A binder at this site has to cover exposed nonpolar side chains on short strands and loops while also satisfying the backbone groups, acids, arginine and histidine scattered among them. The target is a DUF971 domain-containing protein from Luteibacter anthropi, and the binder is a nanobody.

Target sequence: MSRPRPLDITLHQASRVLEVVFDNGERFRLPYEYLRVNSPSAEVQGHGPGQKVLVSGKRHVGISAVEPTGHYGVLLRFDDGHASGIFGWDTLHDLGRAYESAWPAYLAQLEEKGLSRE

Starting nanobody: QVQLQESGGGLVQAGGSLRLSCAASRSDSILHLVNWYRQPPGMQRELVATIFSPSVIKYADSVKGRFTISRDRARNTVYLQMNSLKPEDTGVYYCNADVWEPGEDDPDDYWGQGTQVTVSS

A model of the two together, with the target as the first chain:
Amino acid sequence: MSRPRPLDITLHQASRVLEVVFDNGERFRLPYEYLRVNSPSAEVQGHGPGQKVLVSGKRHVGISAVEPTGHYGVLLRFDDGHASGIFGWDTLHDLGRAYESAWPAYLAQLEEKGLSRE
Amino acid sequence: QVQLQESGGGLVQAGGSLRLSCAASRSDSILHLVNWYRQPPGMQRELVATIFSPSVIKYADSVKGRFTISRDRARNTVYLQMNSLKPEDTGVYYCNADVWEPGEDDPDDYWGQGTQVTVSS
């Protein structure tokens, strides 16, 4: 089965939410913070399996630009200077479907390690 | 088979405006990522602007603030509004789009035939 492909991407700057609509009817509203802390960049994911960094302090991060990159994704330019993560269509879809479970898990990890979203 | 058709080119004086259009030959073909390229005389083709959605747009530095790319999904058409035109904007402008066909598989990359833009001083 082919992976769903996005039809539209919208930045909601007041609420700091990226909205993505896929051709299978799925619609996800993903906080900029969620995208930032799950960026596919080496800064966040590390250099190999199990090396993902628990990124904190991103509650108020903005996205200043969304730029098309190749045929299969976008570059998100965050206003904290992070612009090395290319979010492929499949990555956005996976993050969208994972949000309801991954977001509370992230918050629990911060609490466990005494870190703050601020 | 899908074909892309550019229109709106022509001769204009420096400081003038033109609006280019790019439309697919079939209304049921979904244009996904759409680019405008231009080829100046004697030079290589260069990217001018890209649109996926109103929030996902990129411009070449040389046209920022002067050109605006937009799309009308109902008409399956992409526009390039070119204001404050300069002689260096002269060239053949090409529409290029990723089109996803209902039959799945890889997206196909389509090019239009081009439309001439000539900016006189």

Numbering runs sequentially along each chain, without an antibody scheme. Every structure and binding verdict here comes from prediction, and none has been measured.

At the start, the nanobody's CDR2 lies against the target's Pro6 to Ile9 stretch, Val66 and Pro68. CDR1 meets target Pro6 and Pro68, while CDR3 reaches Arg5, His71, Tyr72 and Trp89. Each round is built on the best design so far and compared with it.

Round 1 puts arginine in place of Ile30, a CDR1 residue that grazes target Leu7. The variant scores above the start and is carried forward. Arg30 only brushes target Asp23, but hydrogen bonds appear from binder Ile57 to target Val66 and from binder Asp106 to target Tyr72, while binder Phe52 leaves target Trp89. A positive charge near Asp23 may help, though so light a contact explains little.

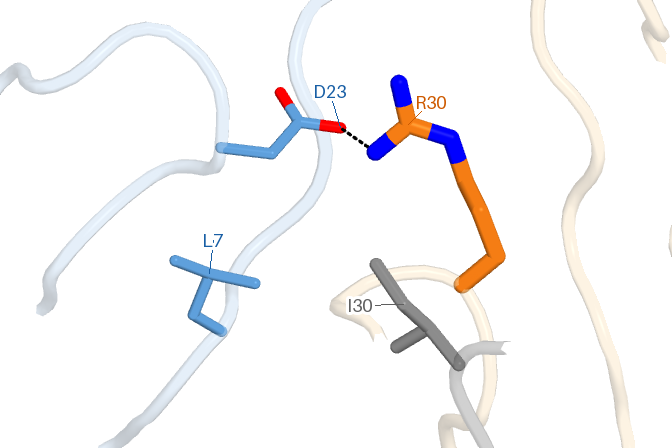
Arginine in place of Ile30 near target Leu7 and Asp23, with the old side chain gray, the new one orange and the target's residues blue. The close-ups each come from a single predicted structure, whose polar contacts are dashed; the text counts only contacts that most of the models share.

Round 2 tries arginine in place of Phe52, the CDR2 ring lying across target Pro6, Leu7, Asp8 and Ile9. This is a far poorer predicted binder, so phenylalanine stays. The model cannot place the variant reliably, leaving no new contacts to interpret. Presumably a flexible, charged chain cannot replace a broad nonpolar face here.

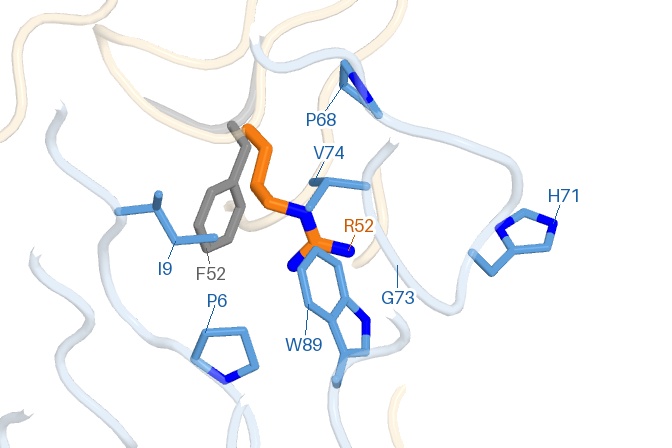
Arginine in place of Phe52, laid onto the earlier design's pose, near target Pro6, Ile9, Pro68 and Trp89.

Next comes tyrosine in place of Leu33, which sits in CDR1 and rests on target Pro68. It scores below the best design so far and is dropped. The tyrosine keeps Pro68, reaches target Trp89 and hydrogen-bonds to the backbone of target Gly73, but binder Ile57 loses its backbone bond to target Val66. The larger ring may buy its contacts by shifting CDR2.

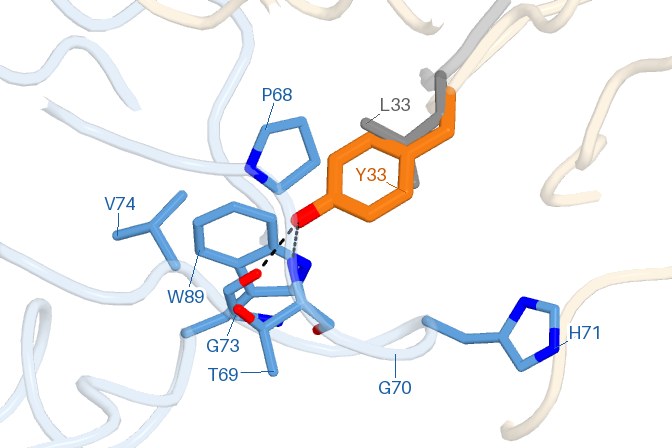
Tyrosine in place of Leu33, with target Pro68, His71, Gly73 and Trp89.

Round 4 has alanine in place of Thr50, a CDR2 residue also resting on target Pro68. The result is a better predicted binder, and Ala50 is kept. Alanine makes only glancing contact with the proline, so added contact is not the explanation. Removing a branched, polar side chain may ease crowding against that nonpolar ring.

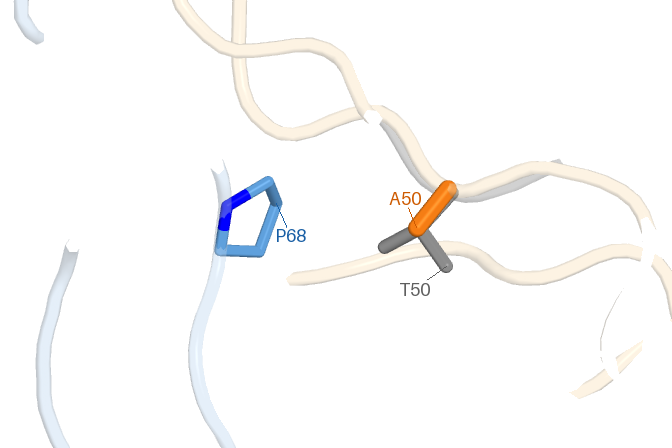
Alanine in place of Thr50, beside target Pro68.

In round 5 the substitution is alanine in place of Pro107, which leans on target His71 and Tyr72 from CDR3. The variant scores below the best design so far and is set aside. Ala107 finds no stable partner, and binder Trp100 and Asp106 both lose target Tyr72. The proline probably helps shape this loop as well as touching the target.

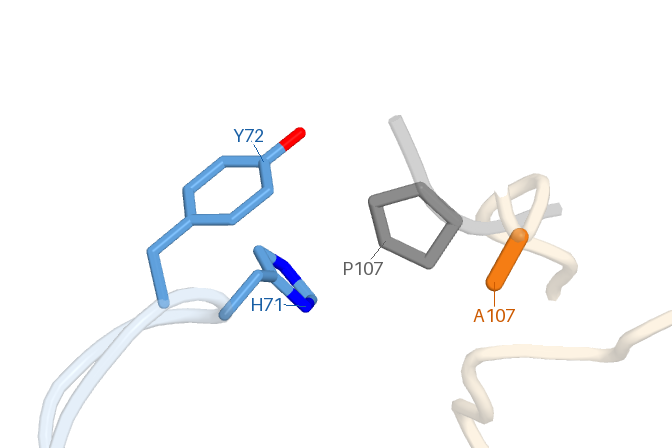
Alanine in place of Pro107, near target His71 and Tyr72.

Round 6 combines valine in place of His32 with alanine in place of Pro107. The CDR1 histidine hydrogen-bonds to the backbone of target Pro6 and touches Trp89, while the proline lies on target His71 and Tyr72. Together the substitutions score above the best design so far, and both go forward.

Val32 settles on target Leu7, and Ala107 again has no lasting contact. Binder Arg30 gains a hydrogen bond to the Leu7 backbone, and binder Leu33 and Ala50 meet target His71 and Pro68, respectively. Binder Ile57 loses its backbone bond, and Trp100 leaves target Arg5 and Tyr72. Since Ala107 alone scores lower on the same background, the gain points to valine, whose compact shape may let CDR1 seat against Leu7.

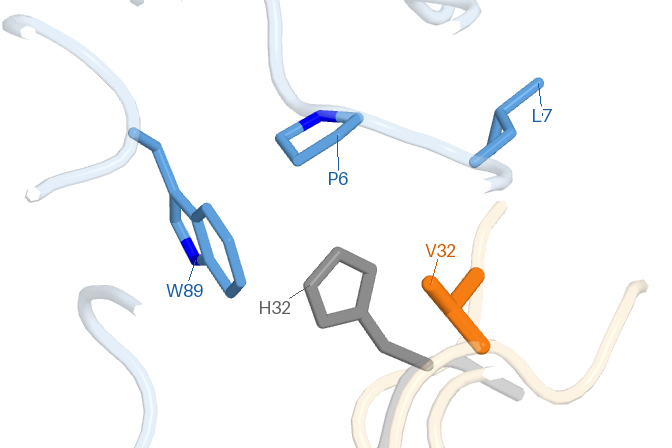
Valine in place of His32, with target Pro6, Leu7 and Trp89.

Round 7 tests tyrosine in place of Val32, now the binder's contact with target Leu7. It scores far below the valine design and is discarded. Tyrosine touches target Arg5 and Leu7 and hydrogen-bonds to Asp23. However, binder Arg30 trades its backbone bond for simple contact, Leu33 loses target His71, and Ala50 loses target Pro68. The ring seems to unseat its neighbors.

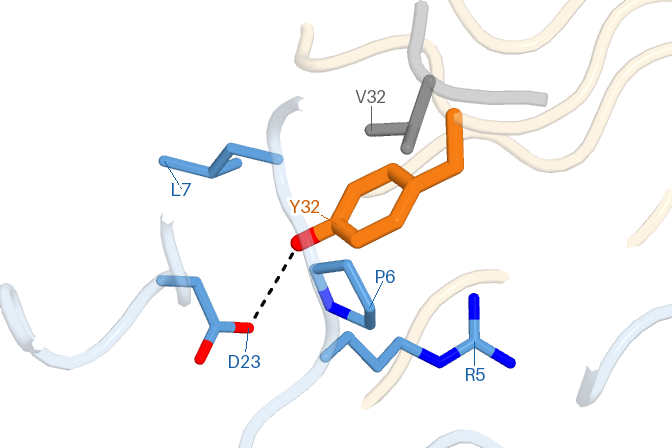
Tyrosine in place of Val32, among target Arg5, Pro6, Leu7 and Asp23.

With phenylalanine in place of Val32, round 8 alters the same contact with target Leu7. This too is a much poorer predicted binder, and valine remains. The ring merely skims target Pro6 and Leu7, and hydrogen bonds from binder Arg30 and Asn96 disappear. Histidine, tyrosine and phenylalanine all trail valine, suggesting that rings fit this position poorly.

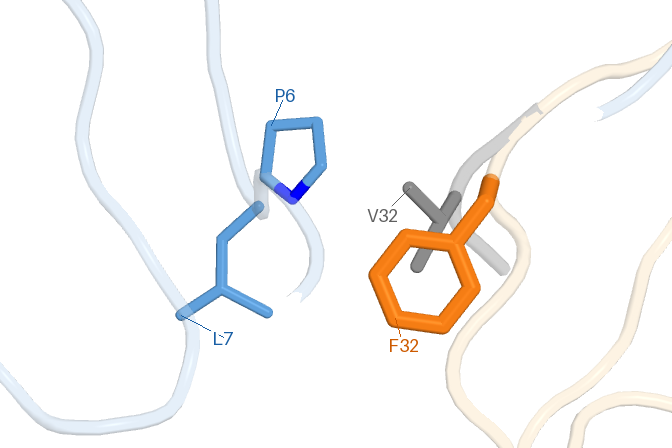
Phenylalanine in place of Val32, beside target Pro6 and Leu7.

Round 9 puts methionine in place of Leu33, which by now touches target Pro68 and His71. The design scores far below the best so far, so leucine stays. Methionine keeps Pro68 but exchanges His71 for target Trp89, and binder Arg30, Val32 and Trp100 all lose interactions with target Leu7. As with tyrosine here, a longer reach appears to disturb the surrounding fit.

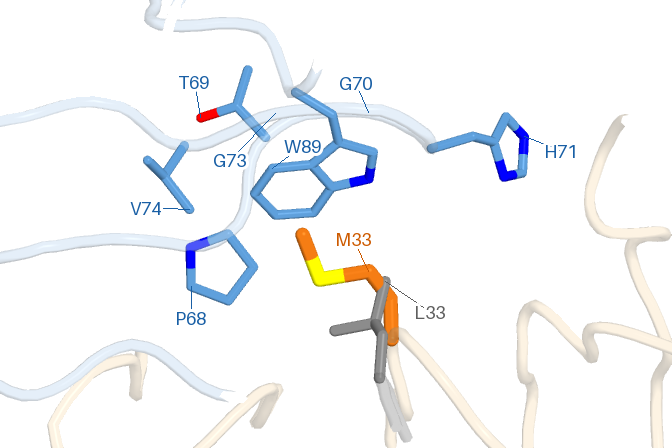
Methionine in place of Leu33, with target Pro68, His71, Val74 and Trp89.

Asparagine in place of Val56 follows, at a CDR2 position nestled against target Ile9, Val66 and Pro68. The variant is a far poorer predicted binder and is dropped. No dependable pose emerges. A likely reason is that an amide gives up water on entering this nonpolar patch and gets little in return.

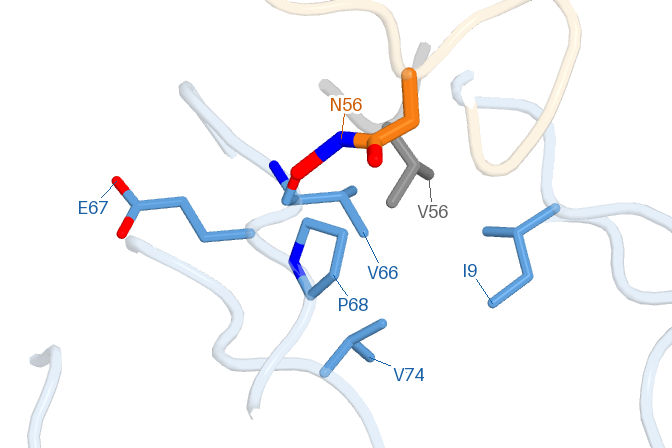
Asparagine in place of Val56, near target Ile9, Val66 and Pro68.

Round 11 uses valine in place of Ile57, a CDR2 residue in light contact with target Val66, Glu67 and Pro68. It scores about level with the best design so far, which keeps isoleucine. Val57 forms a backbone-to-backbone hydrogen bond with Val66. Isoleucine makes that bond in other models, so the choice between these side chains probably matters little.

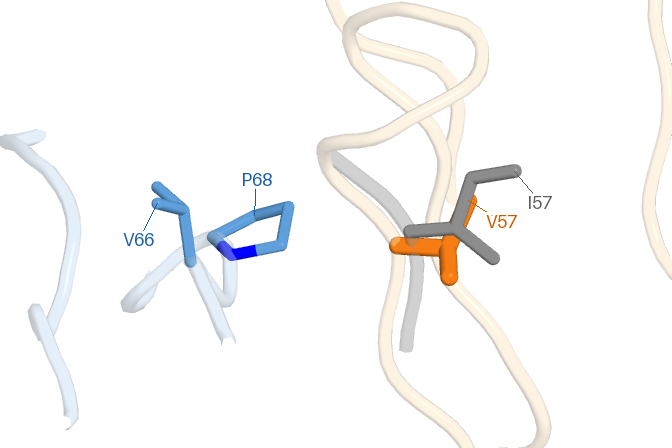
Valine in place of Ile57, beside target Val66 and Pro68.

In round 12, aspartate goes in place of Ser53, which hydrogen-bonds from CDR2 to the backbone of target Ile9. This scores far below the serine design and is not kept. Asp53 bonds to Ile9 through its own backbone, and binder Arg30 gains a salt bridge with target Asp8. Placing a carboxylate so near Asp8 may cost more than these contacts return.

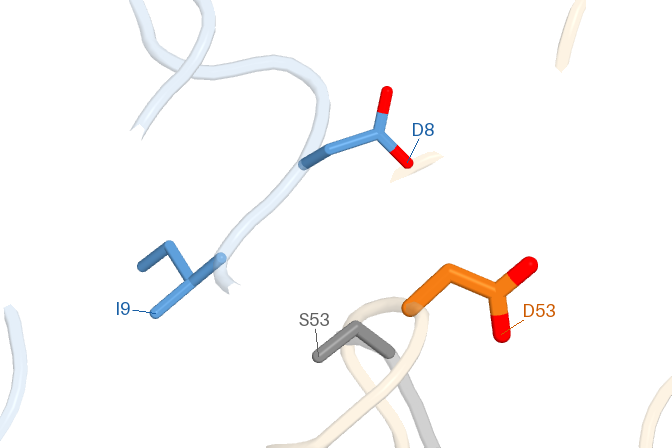
Aspartate in place of Ser53, with target Asp8 and Ile9.

Round 13 brings tyrosine in place of Asp98, a CDR3 residue that both touches and hydrogen-bonds to target His71. It is a poorer predicted binder, so aspartate stays. Tyrosine lies against the histidine without the hydrogen bond. Binder Trp100 gains target Arg5 and Pro6, but binder Arg30 and Val32 lose their hold on target Leu7. The aspartate's bond may help position the wider interface.

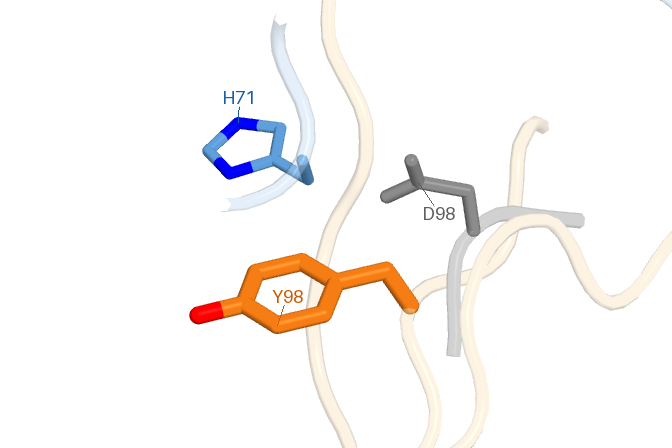
Tyrosine in place of Asp98, beside target His71.

Round 14 tries threonine in place of Ser53, the binder's link to the backbone of target Ile9. The result falls far below the best design so far, and serine is retained. Threonine preserves the hydrogen bond and presses on target Asp8, while binder Val32 loses target Leu7. Taken with the aspartate result, this suggests there is little room for anything larger than serine.

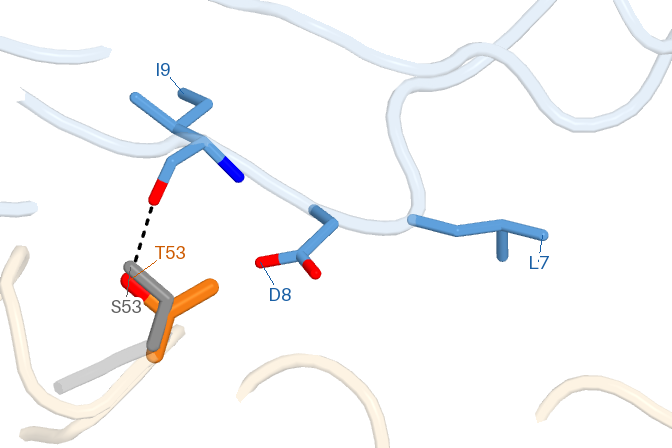
Threonine in place of Ser53, along target Leu7, Asp8 and Ile9.

Serine in place of Asp98, the binder's hydrogen-bonding partner for target His71, is round 15. It makes a much poorer predicted binder and is discarded. Serine hardly reaches the histidine, and the binder again loses contacts with target Leu7 and Pro68. Tyrosine at least maintains contact with His71, which may explain its smaller penalty.

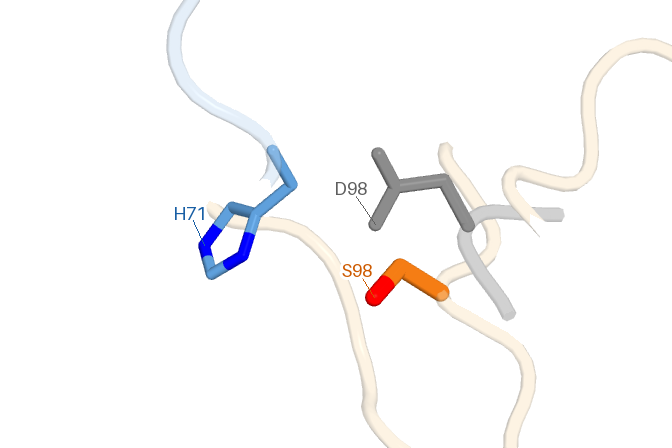
Serine in place of Asp98, near target His71.

Round 16 puts aspartate in place of Ser55, a CDR2 residue that touches target Leu11 and hydrogen-bonds to its backbone. The variant scores above the best design so far and takes over. Asp55 keeps both interactions, and the backbone bond from binder Ile57 to target Val66 returns. That bond brings no clear gain in round 11, so the benefit may come from the carboxylate being a stronger hydrogen-bond acceptor.

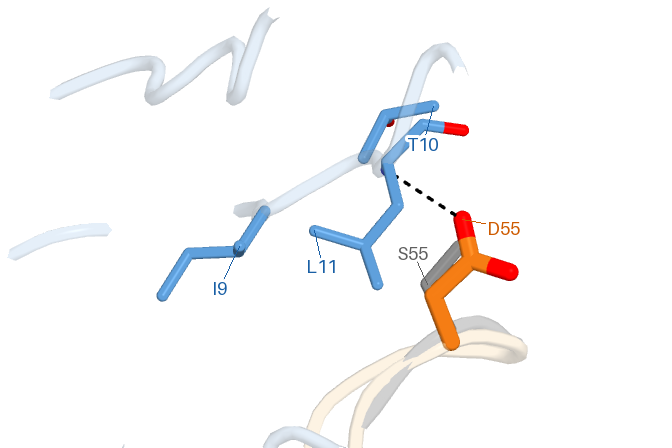
Aspartate in place of Ser55, with target Ile9, Thr10 and Leu11.

Round 17 has phenylalanine in place of Trp100, whose CDR3 ring now lies on target Leu7 and Asp23. Predicted binding is essentially unchanged, and tryptophan stays. Phenylalanine touches the same residues, so the smaller ring apparently does the same job.

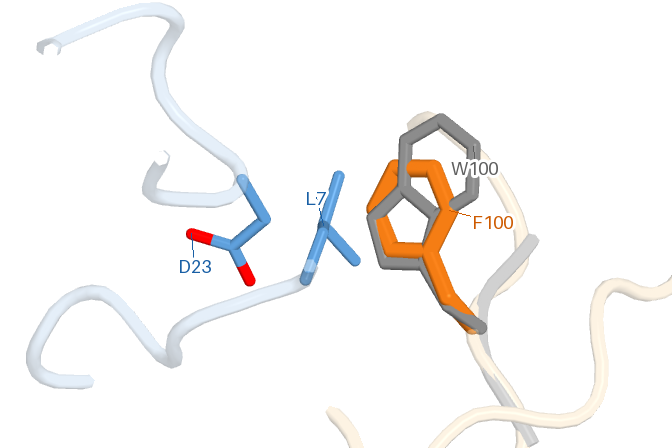
Phenylalanine in place of Trp100, beside target Leu7 and Asp23.

Round 18 introduces phenylalanine in place of Asp105, which hydrogen-bonds from CDR3 to target Ser2. This is a better predicted binder, and the substitution is kept. Phe105 lies against target Arg5, Leu7 and Asp23. Covering that surface with a ring is plausibly worth more than a hydrogen bond near the end of the target chain.

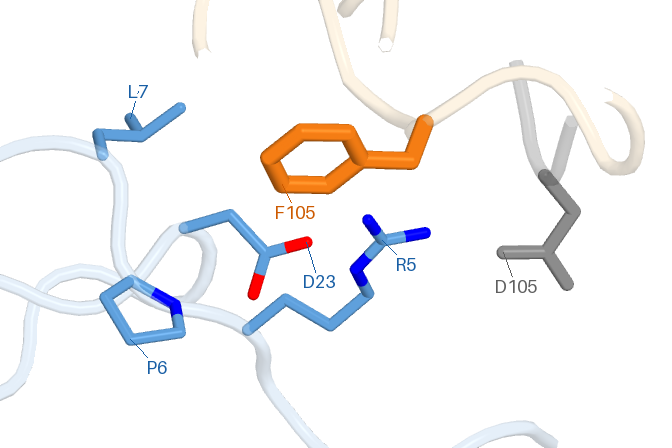
Phenylalanine in place of Asp105, with the old binder laid onto the new pose, near target Arg5, Leu7 and Asp23.

That design is the best overall, carrying Arg30, Val32, Ala50, Asp55, Phe105 and Ala107. It scores far above the starting nanobody, and its interface is predicted with confidence.

Final nanobody: QVQLQESGGGLVQAGGSLRLSCAASRSDSRLVLVNWYRQPPGMQRELVAAIFSPDVIKYADSVKGRFTISRDRARNTVYLQMNSLKPEDTGVYYCNADVWEPGEFDADDYWGQGTQVTVSS

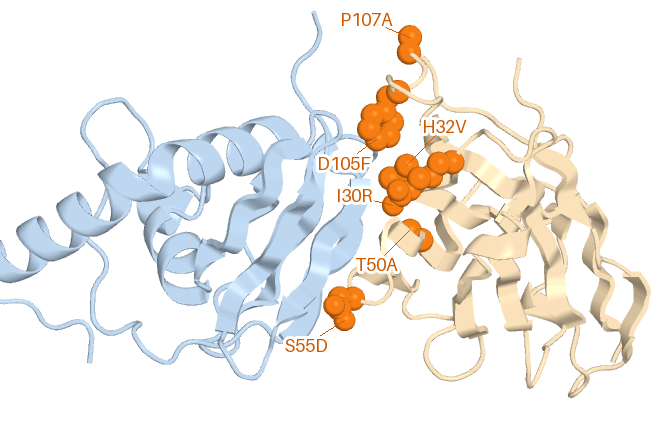
The whole final complex, with the target pale blue, the binder pale orange and side chains that differ from the start as orange spheres.

For this target, the predictions favor a closely fitted nonpolar center. The binder's aromatic Phe52 covers target Pro6 to Ile9 and Trp89, and its Val56 sits among target Ile9, Val66 and Pro68. Modest aliphatic side chains suit the neighboring binder positions: valine at 32 against target Leu7, and leucine at 33 and alanine at 50 against target Pro68. In CDR3, rings at 100 and 105 cover the surface around target Leu7, with tryptophan or phenylalanine serving at 100.

Around that center, they favor polar groups that meet the target's backbone: binder Arg30 at Leu7, a small serine at 53 for Ile9, Asp55 at Leu11, and the main chain of residue 57 at Val66. Binder position 98 prefers aspartate, which hydrogen-bonds to target His71 and, in the final model, forms a salt bridge with target Arg5.

On the binder, the predictions argue against rings at 32, longer side chains at 33, anything bulkier than serine at 53, charge at 52, polarity at 56 and removal of the carboxylate at 98, even when the replacement makes extra contacts of its own.